The surface that this binder covers is a groove-like patch of helices and loops on a tetratricopeptide repeat protein from Aeromonas caviae. Its greasy parts are Phe47, Ala50, Met51, Met67 and Trp74. Around them sit polar and charged residues: Glu44 and Glu54, which are negative, Lys79 and Lys87, which are positive, and the neutral Gln80. The binder is a nanobody, a single antibody domain that touches its target mainly through three loops, CDR1, CDR2 and CDR3. Everything here, structures and changes in binding alike, is computed; nothing has been measured.

The target, MAKAVTWYLKVAEQGGAEMKKMMLPPLLAVLLVSVFFPEPAKAEVTFGDAMQAEQGDAQAQFKLGLMHYNGEGWPQDFKQAFAWFRKAAEQGHATAQHNLGVFYAKGQGVPQDYQQAYALFSVAAANGYADAVTNRDILATRLTPAQLVEAQALATQYFERSWPK

The starting binder, QVQLVESGGGVVQAGGSLRLSCAASGSISNILFYAWYRQAPGNVRRLVAAISSRSDSTNYEDSVRGRFTISRDNAENTVSLQMNSLKPEDTAIYYCNVLFIGTADNPGSSSWGQGTQVTVSS

Backbone model:
């Protein structure tokens, strides 16, 4: 994914302004797909992690989300992955916030919603997941000015931990 | 709705061995961990050992590490506890436990066997 994106950017830059116009919409789609993969981490949930997740530990809840997302050693289930990532994200877990943004951007386990994705990438960046800035800015190009104002207001709600029910 | 049937308890002299077994039946597909707990008289129930339902990941209480070995047989839906070098302080009721994976709306849950007595005499 990263190599394909790098190659695509090089071709677009070498092709000049007209080639950039022809290639940038596919590049935006590729970038969304490329950066929307959750961080590949060891997803093995230990007994301690399972107990800590039930006690509300955000990192343990994030690991349960990864277990469901990856499908390694456990059946893949995007709805469960979303639900566990949301629990961690509501507690300020930046990588979980980024991964929720990915789910909304791609419509995985939840209907696609670019305003939600923008808001979640914004709060993830503010909480220390800096790579979400690129994703946020890409989504801004897909929103009308009115939608962008709404998405920015939603990002403020997420940052203040006033999560929609 | 899982049923757990324990066996293998008994009386043994210090330094001896026992093997506990637990057969699981019913709704077993969402089991995340198998575990053994024990409860000595006048004490709370405490974890002894746990094993992942799908990997070789294990966890042991410090006092039993190196002496006890938890294992599972997925074809038979059983979990076992091999207890070696038994000491009088290992005397307790041993409980088989399964931990089910939870959802965002419903926390994970446990099911317990009825327990089996292990008595280690001096």
């Amino acid at each position: 994914m990263a190599k394909a994106v790098t190659w695509y950017l090089k071709v677009a830059e070498q092709g000049g302004a007209e080639m950039k116009k022809m290639m940038l919409p596919p590049l935006l789609a590729v970038l969304l797909v490329s950066v929307f993969f959750p961080e590949p981490a060891k997803a093995e949930v230990t007994f301690g992690d399972a107990m800590q997740a039930e006690q509300g530990d955000a990192q343990a809840q994030f690991k349960l989300g990864l277990m469901h997302y990856n499908g390694e050693g456990w059946p893949q289930d995007f709805k469960q992955a979303f639900a566990w990532f949301r629990k961690a994200a509501e507690q300020g877990h930046a990588t979980a916030q980024h991964n929720l943004g990915v789910f909304y951007a791609k419509g995985q386990g939840v209907p696609q919603d670019y305003q939600q994705a923008y808001a979640l990438f914004s709060v993830a960046a503010a909480n220390g997941y800096a790579d979400a800035v690129t994703n946020r800015d890409i989504l801004a190009t897909r929103l009308t000015p009115a939608q962008l104002v709404e998405a920015q207001a939603l990002a403020t709600q997420y940052f203040e931990r006033s999560w929609p029910k | 709705q899982v049923q757990l049937v324990e066996s293998g308890g008994g009386v043994v002299q210090a330094g001896g061995s026992l093997r506990l077994s637990c057969a699981a039946s019913g709704s077993i597909s969402n089991i995340l961990f198998y575990a053994w707990y024990r409860q000595a008289p006048g004490n709370v129930r405490r974890l002894v050992a746990a094993i992942s339902s799908r990997s070789d990941s294990t966890n042991y209480e410090d006092s039993v590490r190196g002496r006890f070995t938890i294992s599972r047989d997925n074809a038979e839906n059983t979990v076992s506890l091999q207890m070696n070098s038994l000491k009088p302080e290992d005397t307790a009721i041993y409980y088989c436990n399964v931990l089910f994976i939870g959802t965002a709306d419903n926390p994970g849950s446990s099911s317990w066997g009825q327990g089996t007595q292990v008595t280690v005499s001096s």

Residues are numbered sequentially along each chain shown, not by an antibody scheme. In the starting model, the binder's Leu32 and Phe33 (CDR1) cover Met67, Trp74 and Phe47, Ser55 (CDR2) hydrogen-bonds to Glu44, and CDR3 lies along Glu54, Gln80 and Lys87. Each variant below is built on the incumbent, the best design so far. Try to answer each question before reading on.

In the computational model, does serine 110 to arginine tighten or loosen the complex with the target?

It tightens the complex, and the mutation is kept. Ser110, in CDR3, has no steady contact with the target. Arg110 forms a salt bridge with the target's Glu54, and this pairing of opposite charges probably accounts for the predicted gain.

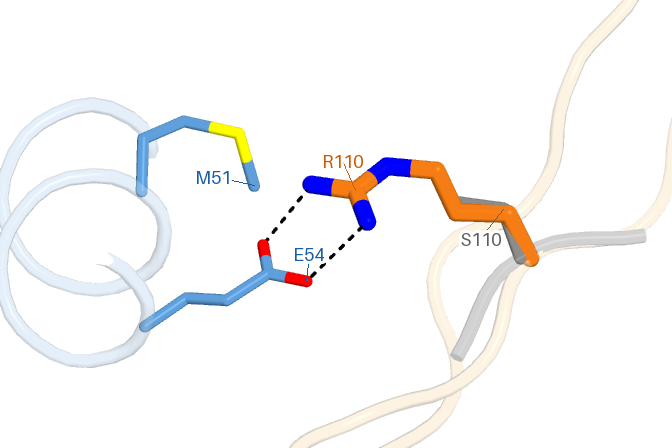
Serine 110 to arginine, with the target's Met51 and Glu54; the old side chain is gray, the new one orange and the target's residues blue. Only one of the repeated predictions is pictured each time, with dashes for its possible hydrogen bonds; only those that persist from model to model count as bonds in the text.

How would you classify the effect of isoleucine 101 to valine, alanine 104 to tyrosine and glycine 108 to leucine, made together, on binding: increased, decreased or unchanged?

Increased, by prediction, and all three mutations are carried forward. All lie in CDR3. Val101 still covers Trp74 and now touches His68 rather than Met67. Tyr104 trades Ala104's contacts with Ala83, Trp84 and Lys87 for Lys79 and Gln80. Leu108 rests on Ala50, Glu54 and Trp84, where Gly108 only grazes Glu54. The added greasy contact from Leu108 may help, but this variant can't divide the credit.

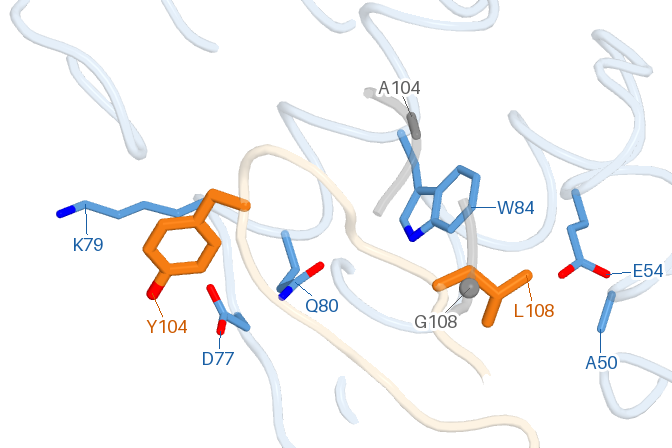
Alanine 104 to tyrosine and glycine 108 to leucine, with the old binder laid onto the new pose and the target's Ala50, Glu54, Asp77, Lys79, Gln80 and Trp84.

Say we engineer serine 29 to tyrosine into the binder. Gain, loss or no real change in binding?

No real change is predicted, and the incumbent stays. Residue 29, in CDR1, only brushes the target's Trp74, and it does no more as tyrosine. A larger aromatic side chain seems to add little if it finds no firm contact.

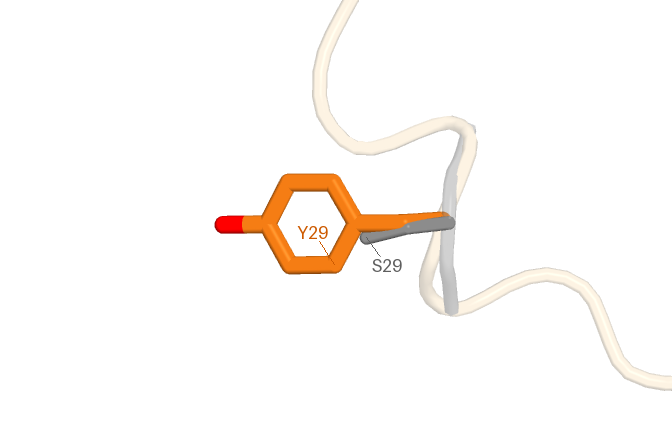
Serine 29 to tyrosine; no target residue is close enough to be drawn.

In the computational model, does proline 107 to alanine tighten or loosen the complex?

It loosens the complex, so proline stays. Pro107, in CDR3, rests against the target's Trp84 and Lys87; the smaller Ala107 only skims Trp84. Nearby, Val101 loses His68 and Tyr104 loses both Lys79 and Gln80. The likely reason is lost contact, both at position 107 and along the loop.

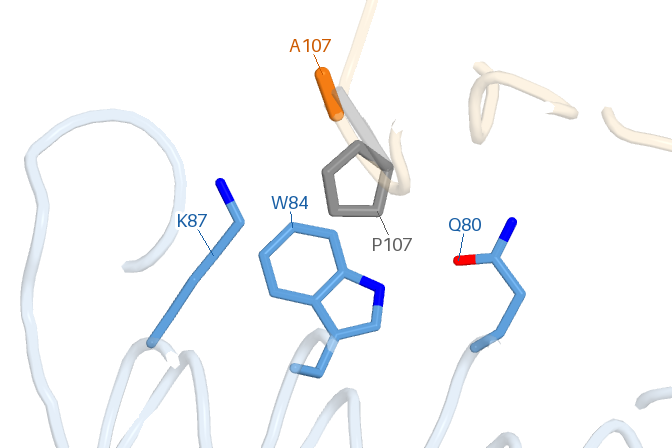
Proline 107 to alanine, with the target's Gln80, Trp84 and Lys87.

How would you classify the effect of isoleucine 31 to tryptophan, serine 55 to asparagine and proline 107 to valine, made together: increased, decreased or unchanged?

Decreased, and by a large predicted margin; none is kept. In the incumbent, Ile31 (CDR1) grazes Trp74, Ser55 (CDR2) hydrogen-bonds to Glu44, and Pro107 covers Trp84 and Lys87. For the variant, the model can't settle on a trustworthy placement, so there are no new contacts to explain the drop or to single out one mutation.

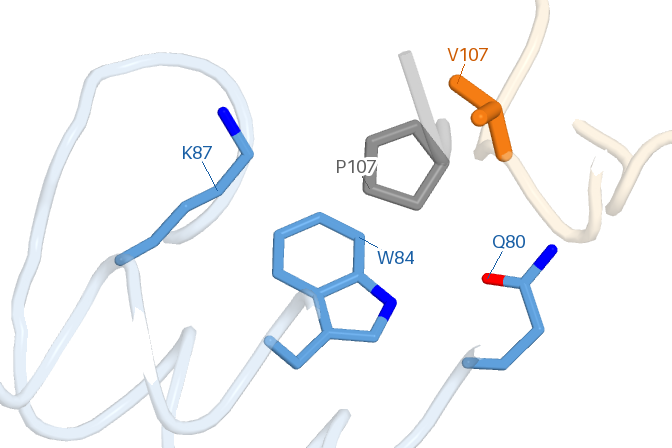
Proline 107 to valine, with the variant laid onto the earlier design's pose and the target's Gln80, Trp84 and Lys87.

Say we engineer serine 29 to tyrosine, alanine 50 to tryptophan and leucine 99 to arginine into the binder together. Gain, loss or no real change?

A large loss is predicted, and the incumbent stands. Tyrosine 29 is neutral by itself, so suspicion falls on the other two or on the combination. Ala50, in CDR2, is a small residue against the target's Phe47, and Leu99, in CDR3, lightly touches Ala50 and Glu54. Tryptophan may be too bulky for the first spot, but the variant has no reliable pose to confirm it.

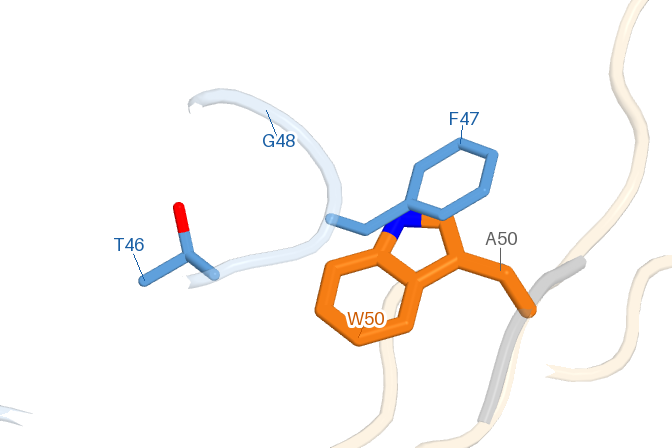
Alanine 50 to tryptophan, with the variant laid onto the earlier design's pose and the target's Thr46, Phe47 and Gly48.

In the computational model, do serine 52 to glutamine, valine 101 to aspartate and arginine 110 to lysine, made together, tighten or loosen the complex?

They loosen it greatly, and none is kept. Gln52 (CDR2) gives up Ser52's hydrogen bond to Glu44 for one to the backbone of Val45, and also reaches Trp74. Lys110 keeps the salt bridge with Glu54. Asp101 gains hydrogen bonds to His68 and Gln80 but leaves Trp74. Putting a charge where a greasy side chain met an aromatic one is a plausible cause, though not an isolated one.

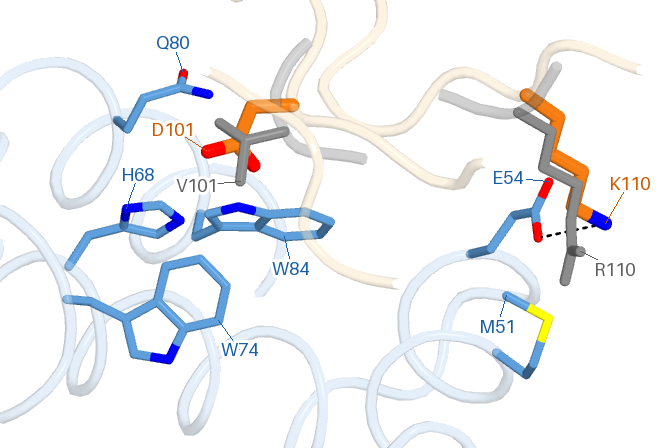
Valine 101 to aspartate and arginine 110 to lysine, with the target's Met51, Glu54, His68, Trp74, Gln80 and Trp84.

How would you classify the effect of serine 55 to asparagine, valine 101 to phenylalanine and leucine 108 to arginine, made together: increased, decreased or unchanged?

Decreased, again by a large predicted margin, and the incumbent remains. The mutations replace Ser55's hydrogen bond to Glu44, Val101's contact with His68 and Trp74, and Leu108's with Ala50, Glu54 and Trp84. The model gives no dependable pose, so what the new side chains do, and which one hurts, stays open.

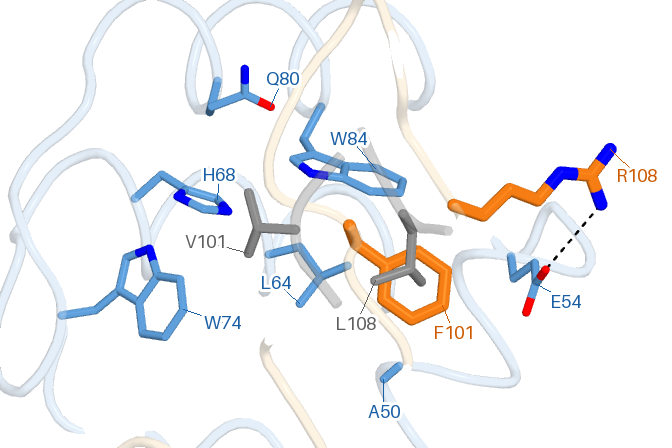
Valine 101 to phenylalanine and leucine 108 to arginine, with the target's Ala50, Glu54, Leu64, His68, Trp74, Gln80 and Trp84.

Say we engineer leucine 108 to serine into the binder. Gain, loss or no real change?

A large loss is predicted, and leucine stays. This mutation stands alone, so the effect belongs to position 108. Leu108 covers Ala50, Glu54 and Trp84; Ser108 holds nothing steadily. Tyr104 also leaves Lys79 and Gln80, and Gly102's backbone hydrogen bond to Gln80 disappears. A small polar side chain probably can't replace leucine's greasy contact.

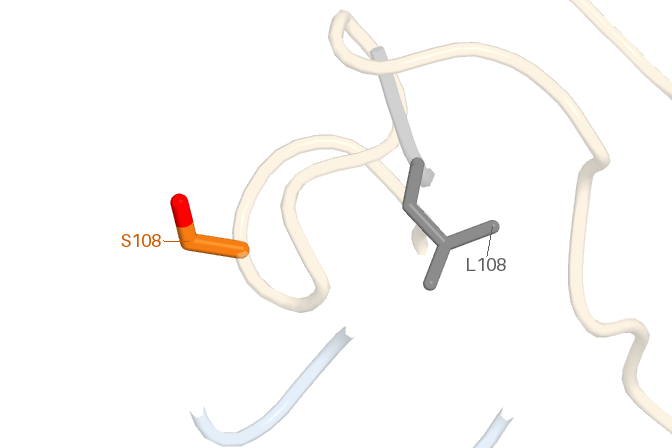
Leucine 108 to serine, with the old binder laid onto the new pose; no target residue is close enough to be drawn.

In the computational model, does serine 55 to arginine tighten or loosen the complex?

Neither; the predicted binding is about the same, and the incumbent keeps its serine. Arg55 replaces Ser55's hydrogen bond to Glu44 with a salt bridge to the same residue. The contacts don't show why the opposite charge brings no benefit here.

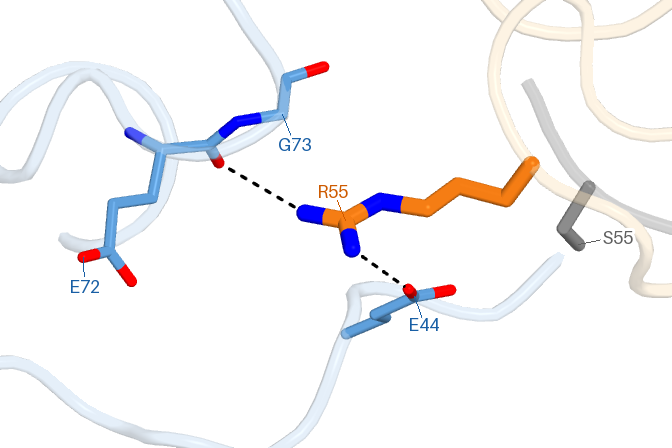
Serine 55 to arginine, with the target's Glu44, Glu72 and Gly73.

How would you classify the effect of serine 52 to aspartate: increased, decreased or unchanged?

Decreased, by prediction, so serine stays. Ser52 hydrogen-bonds to the target's Glu44. Asp52 merely grazes Val45, and neighboring Ser55 loses its own hydrogen bond to Glu44. Two negative charges brought near each other probably repel.

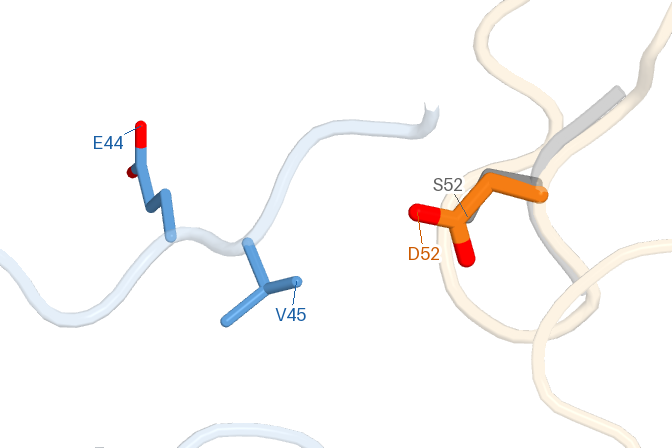
Serine 52 to aspartate, with the target's Glu44 and Val45.

Say we engineer tyrosine 104 to threonine into the binder. Gain, loss or no real change?

No real change is predicted, and tyrosine remains. Tyr104 rests on Lys79 and Gln80; Thr104 rests on Lys79 and Ala83. One contact stands in for another, which may be why this position tolerates the smaller side chain.

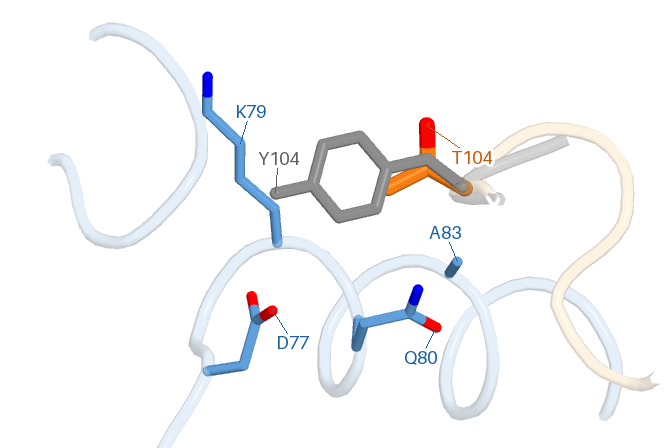
Tyrosine 104 to threonine, with the target's Asp77, Lys79, Gln80 and Ala83.

In the computational model, does leucine 99 to phenylalanine tighten or loosen the complex?

It tightens the complex, and phenylalanine 99 joins the incumbent. Leu99 makes only light contact with Ala50 and Glu54. Phe99 presses against Phe47, Ala50, Met51 and Glu54. A larger, aromatic side chain probably suits this mostly greasy patch.

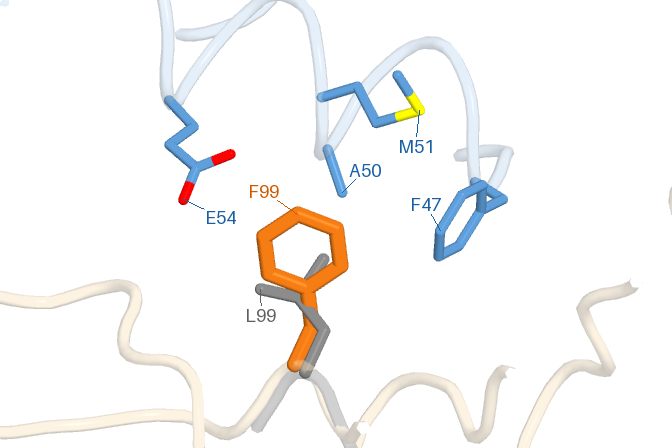
Leucine 99 to phenylalanine, with the target's Phe47, Ala50, Met51 and Glu54.

How would you classify the effect of phenylalanine 99 to tyrosine, valine 101 to threonine and tyrosine 104 to asparagine, made together: increased, decreased or unchanged?

Decreased, by prediction, and none is kept. Tyr99 holds all of Phe99's contacts and adds a hydrogen bond to Glu54. Thr101 keeps His68 and Trp74 but loses Gln80, while Asn104 only skims Lys79, Gln80 and Ala83. The weakened contacts at 101 and 104 may outweigh the new hydrogen bond, but the three effects aren't separated.

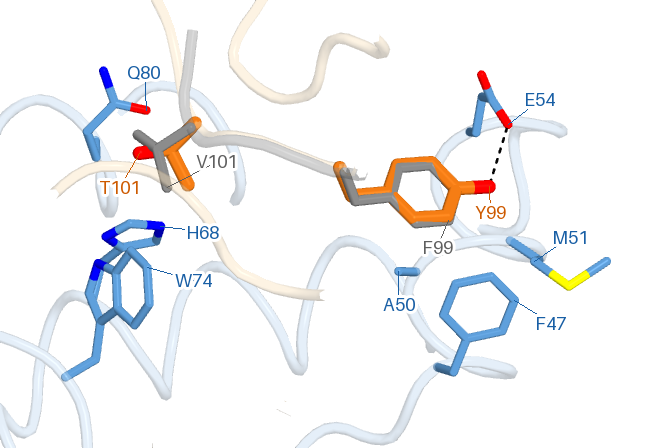
Phenylalanine 99 to tyrosine and valine 101 to threonine, with the target's Phe47, Ala50, Met51, Glu54, His68, Trp74 and Gln80.

Say we engineer serine 53 to asparagine, tyrosine 104 to asparagine and leucine 108 to phenylalanine into the binder together. Gain, loss or no real change?

A large loss is predicted, and the incumbent stands. Ser53 (CDR2) barely meets Trp74, Tyr104 covers Lys79 and Gln80, and Leu108 lies on Ala50, Glu54 and Trp84. Phenylalanine may be too large for leucine's place, but without a reliable pose that is only a guess.

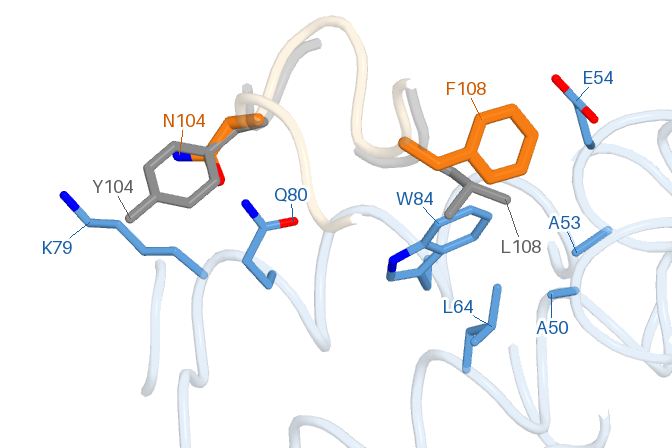
Leucine 108 to phenylalanine and tyrosine 104 to asparagine, with the target's Ala50, Ala53, Glu54, Leu64, Lys79, Gln80 and Trp84.

In the computational model, does isoleucine 28 to threonine tighten or loosen the complex?

Neither; predicted binding is about the same, and isoleucine stays. Residue 28, in CDR1, has no steady contact with the target in either form, which probably explains the indifference.

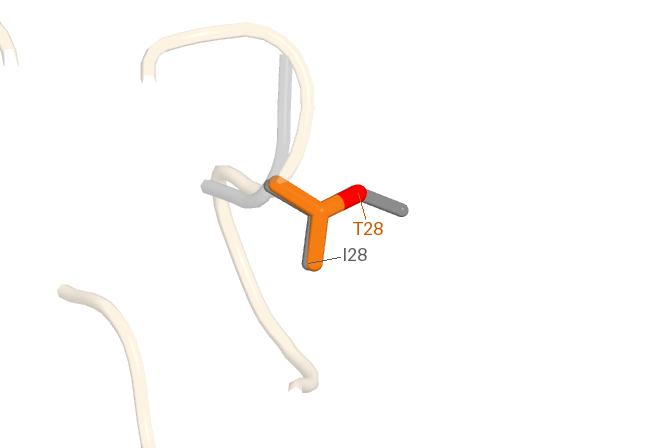
Isoleucine 28 to threonine; no target residue is close enough to be drawn.

How would you classify the effect of arginine 110 to glycine: increased, decreased or unchanged?

Decreased, by a large predicted margin, so arginine stays. Glycine has no side chain to answer Glu54's charge, and the salt bridge vanishes. Tyr104 also shifts from Lys79 and Gln80 to Lys87, and Pro107 leaves Lys87. Losing the charge pair is the likely root of the drop.

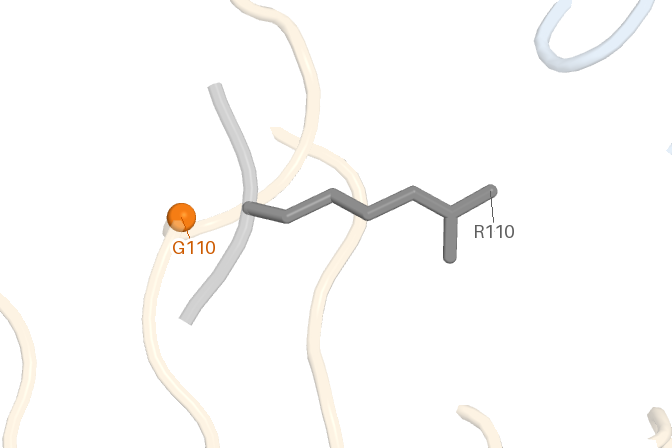
Arginine 110 to glycine, with the old binder laid onto the new pose; no target residue is close enough to be drawn.

Say we engineer aspartate 56 to glycine, valine 101 to isoleucine and arginine 110 to glutamine into the binder together. Gain, loss or no real change?

A loss is predicted, and the incumbent is unchanged. Residue 56 (CDR2) touches nothing steadily before or after, and Ile101 keeps Val101's contacts with His68, Trp74 and Gln80. Gln110 still hydrogen-bonds to Glu54, but it is neutral, so the salt bridge is gone. That is the likeliest reason, though the mutations come together.

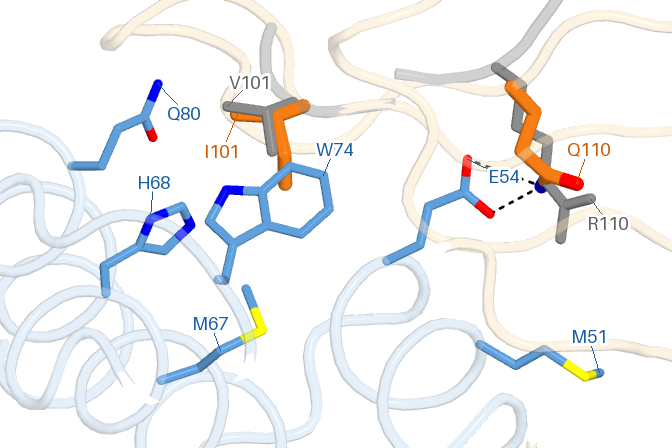
Valine 101 to isoleucine and arginine 110 to glutamine, with the target's Met51, Glu54, Met67, His68, Trp74 and Gln80.

The best design overall is therefore the incumbent with phenylalanine 99, valine 101, tyrosine 104, leucine 108 and arginine 110. It is predicted to bind far better than the starting binder.

The final binder, QVQLVESGGGVVQAGGSLRLSCAASGSISNILFYAWYRQAPGNVRRLVAAISSRSDSTNYEDSVRGRFTISRDNAENTVSLQMNSLKPEDTAIYYCNVFFVGTYDNPLSRSWGQGTQVTVSS

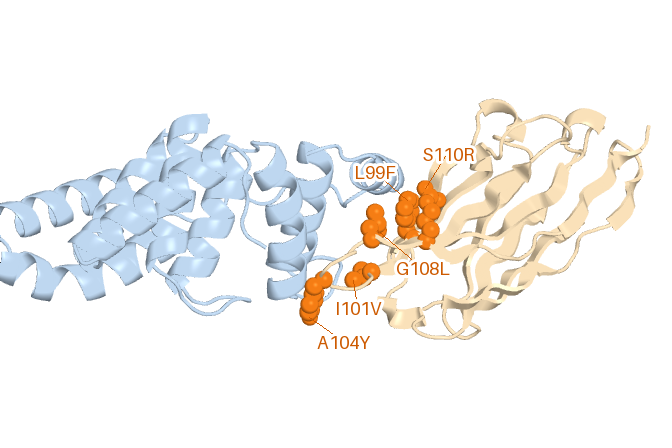
The whole final complex, with the target pale blue, the binder pale orange and the side chains that differ from the start as orange spheres.

What does this target want from a binder? The predictions favor a CDR3 that combines greasy contact with one well-placed positive charge. Position 110 needs that charge, to pair with Glu54: glycine there costs a great deal, and neutral glutamine appears in a weaker variant. Lysine keeps the salt bridge, but is tried only alongside other changes. Position 108 favors leucine over serine clearly; arginine and phenylalanine appear only in failed combinations. Position 99 favors a large aromatic side chain over leucine, with phenylalanine the best supported.

Position 107 favors proline over alanine, against Trp84 and Lys87. Position 101 seems to suit a modest greasy residue near His68 and Trp74, though no variant tests it alone. Position 104 is more forgiving, since tyrosine and threonine are predicted to do about equally well.

In CDR2, the predictions favor avoiding a negative charge at position 52, near Glu44, while serine and arginine serve equally at 55. Leu32 and Phe33 cover greasy target residues throughout and are never varied, so their importance is inferred from contacts alone. Changes at 28 and 29, at the edge, are predicted to matter little.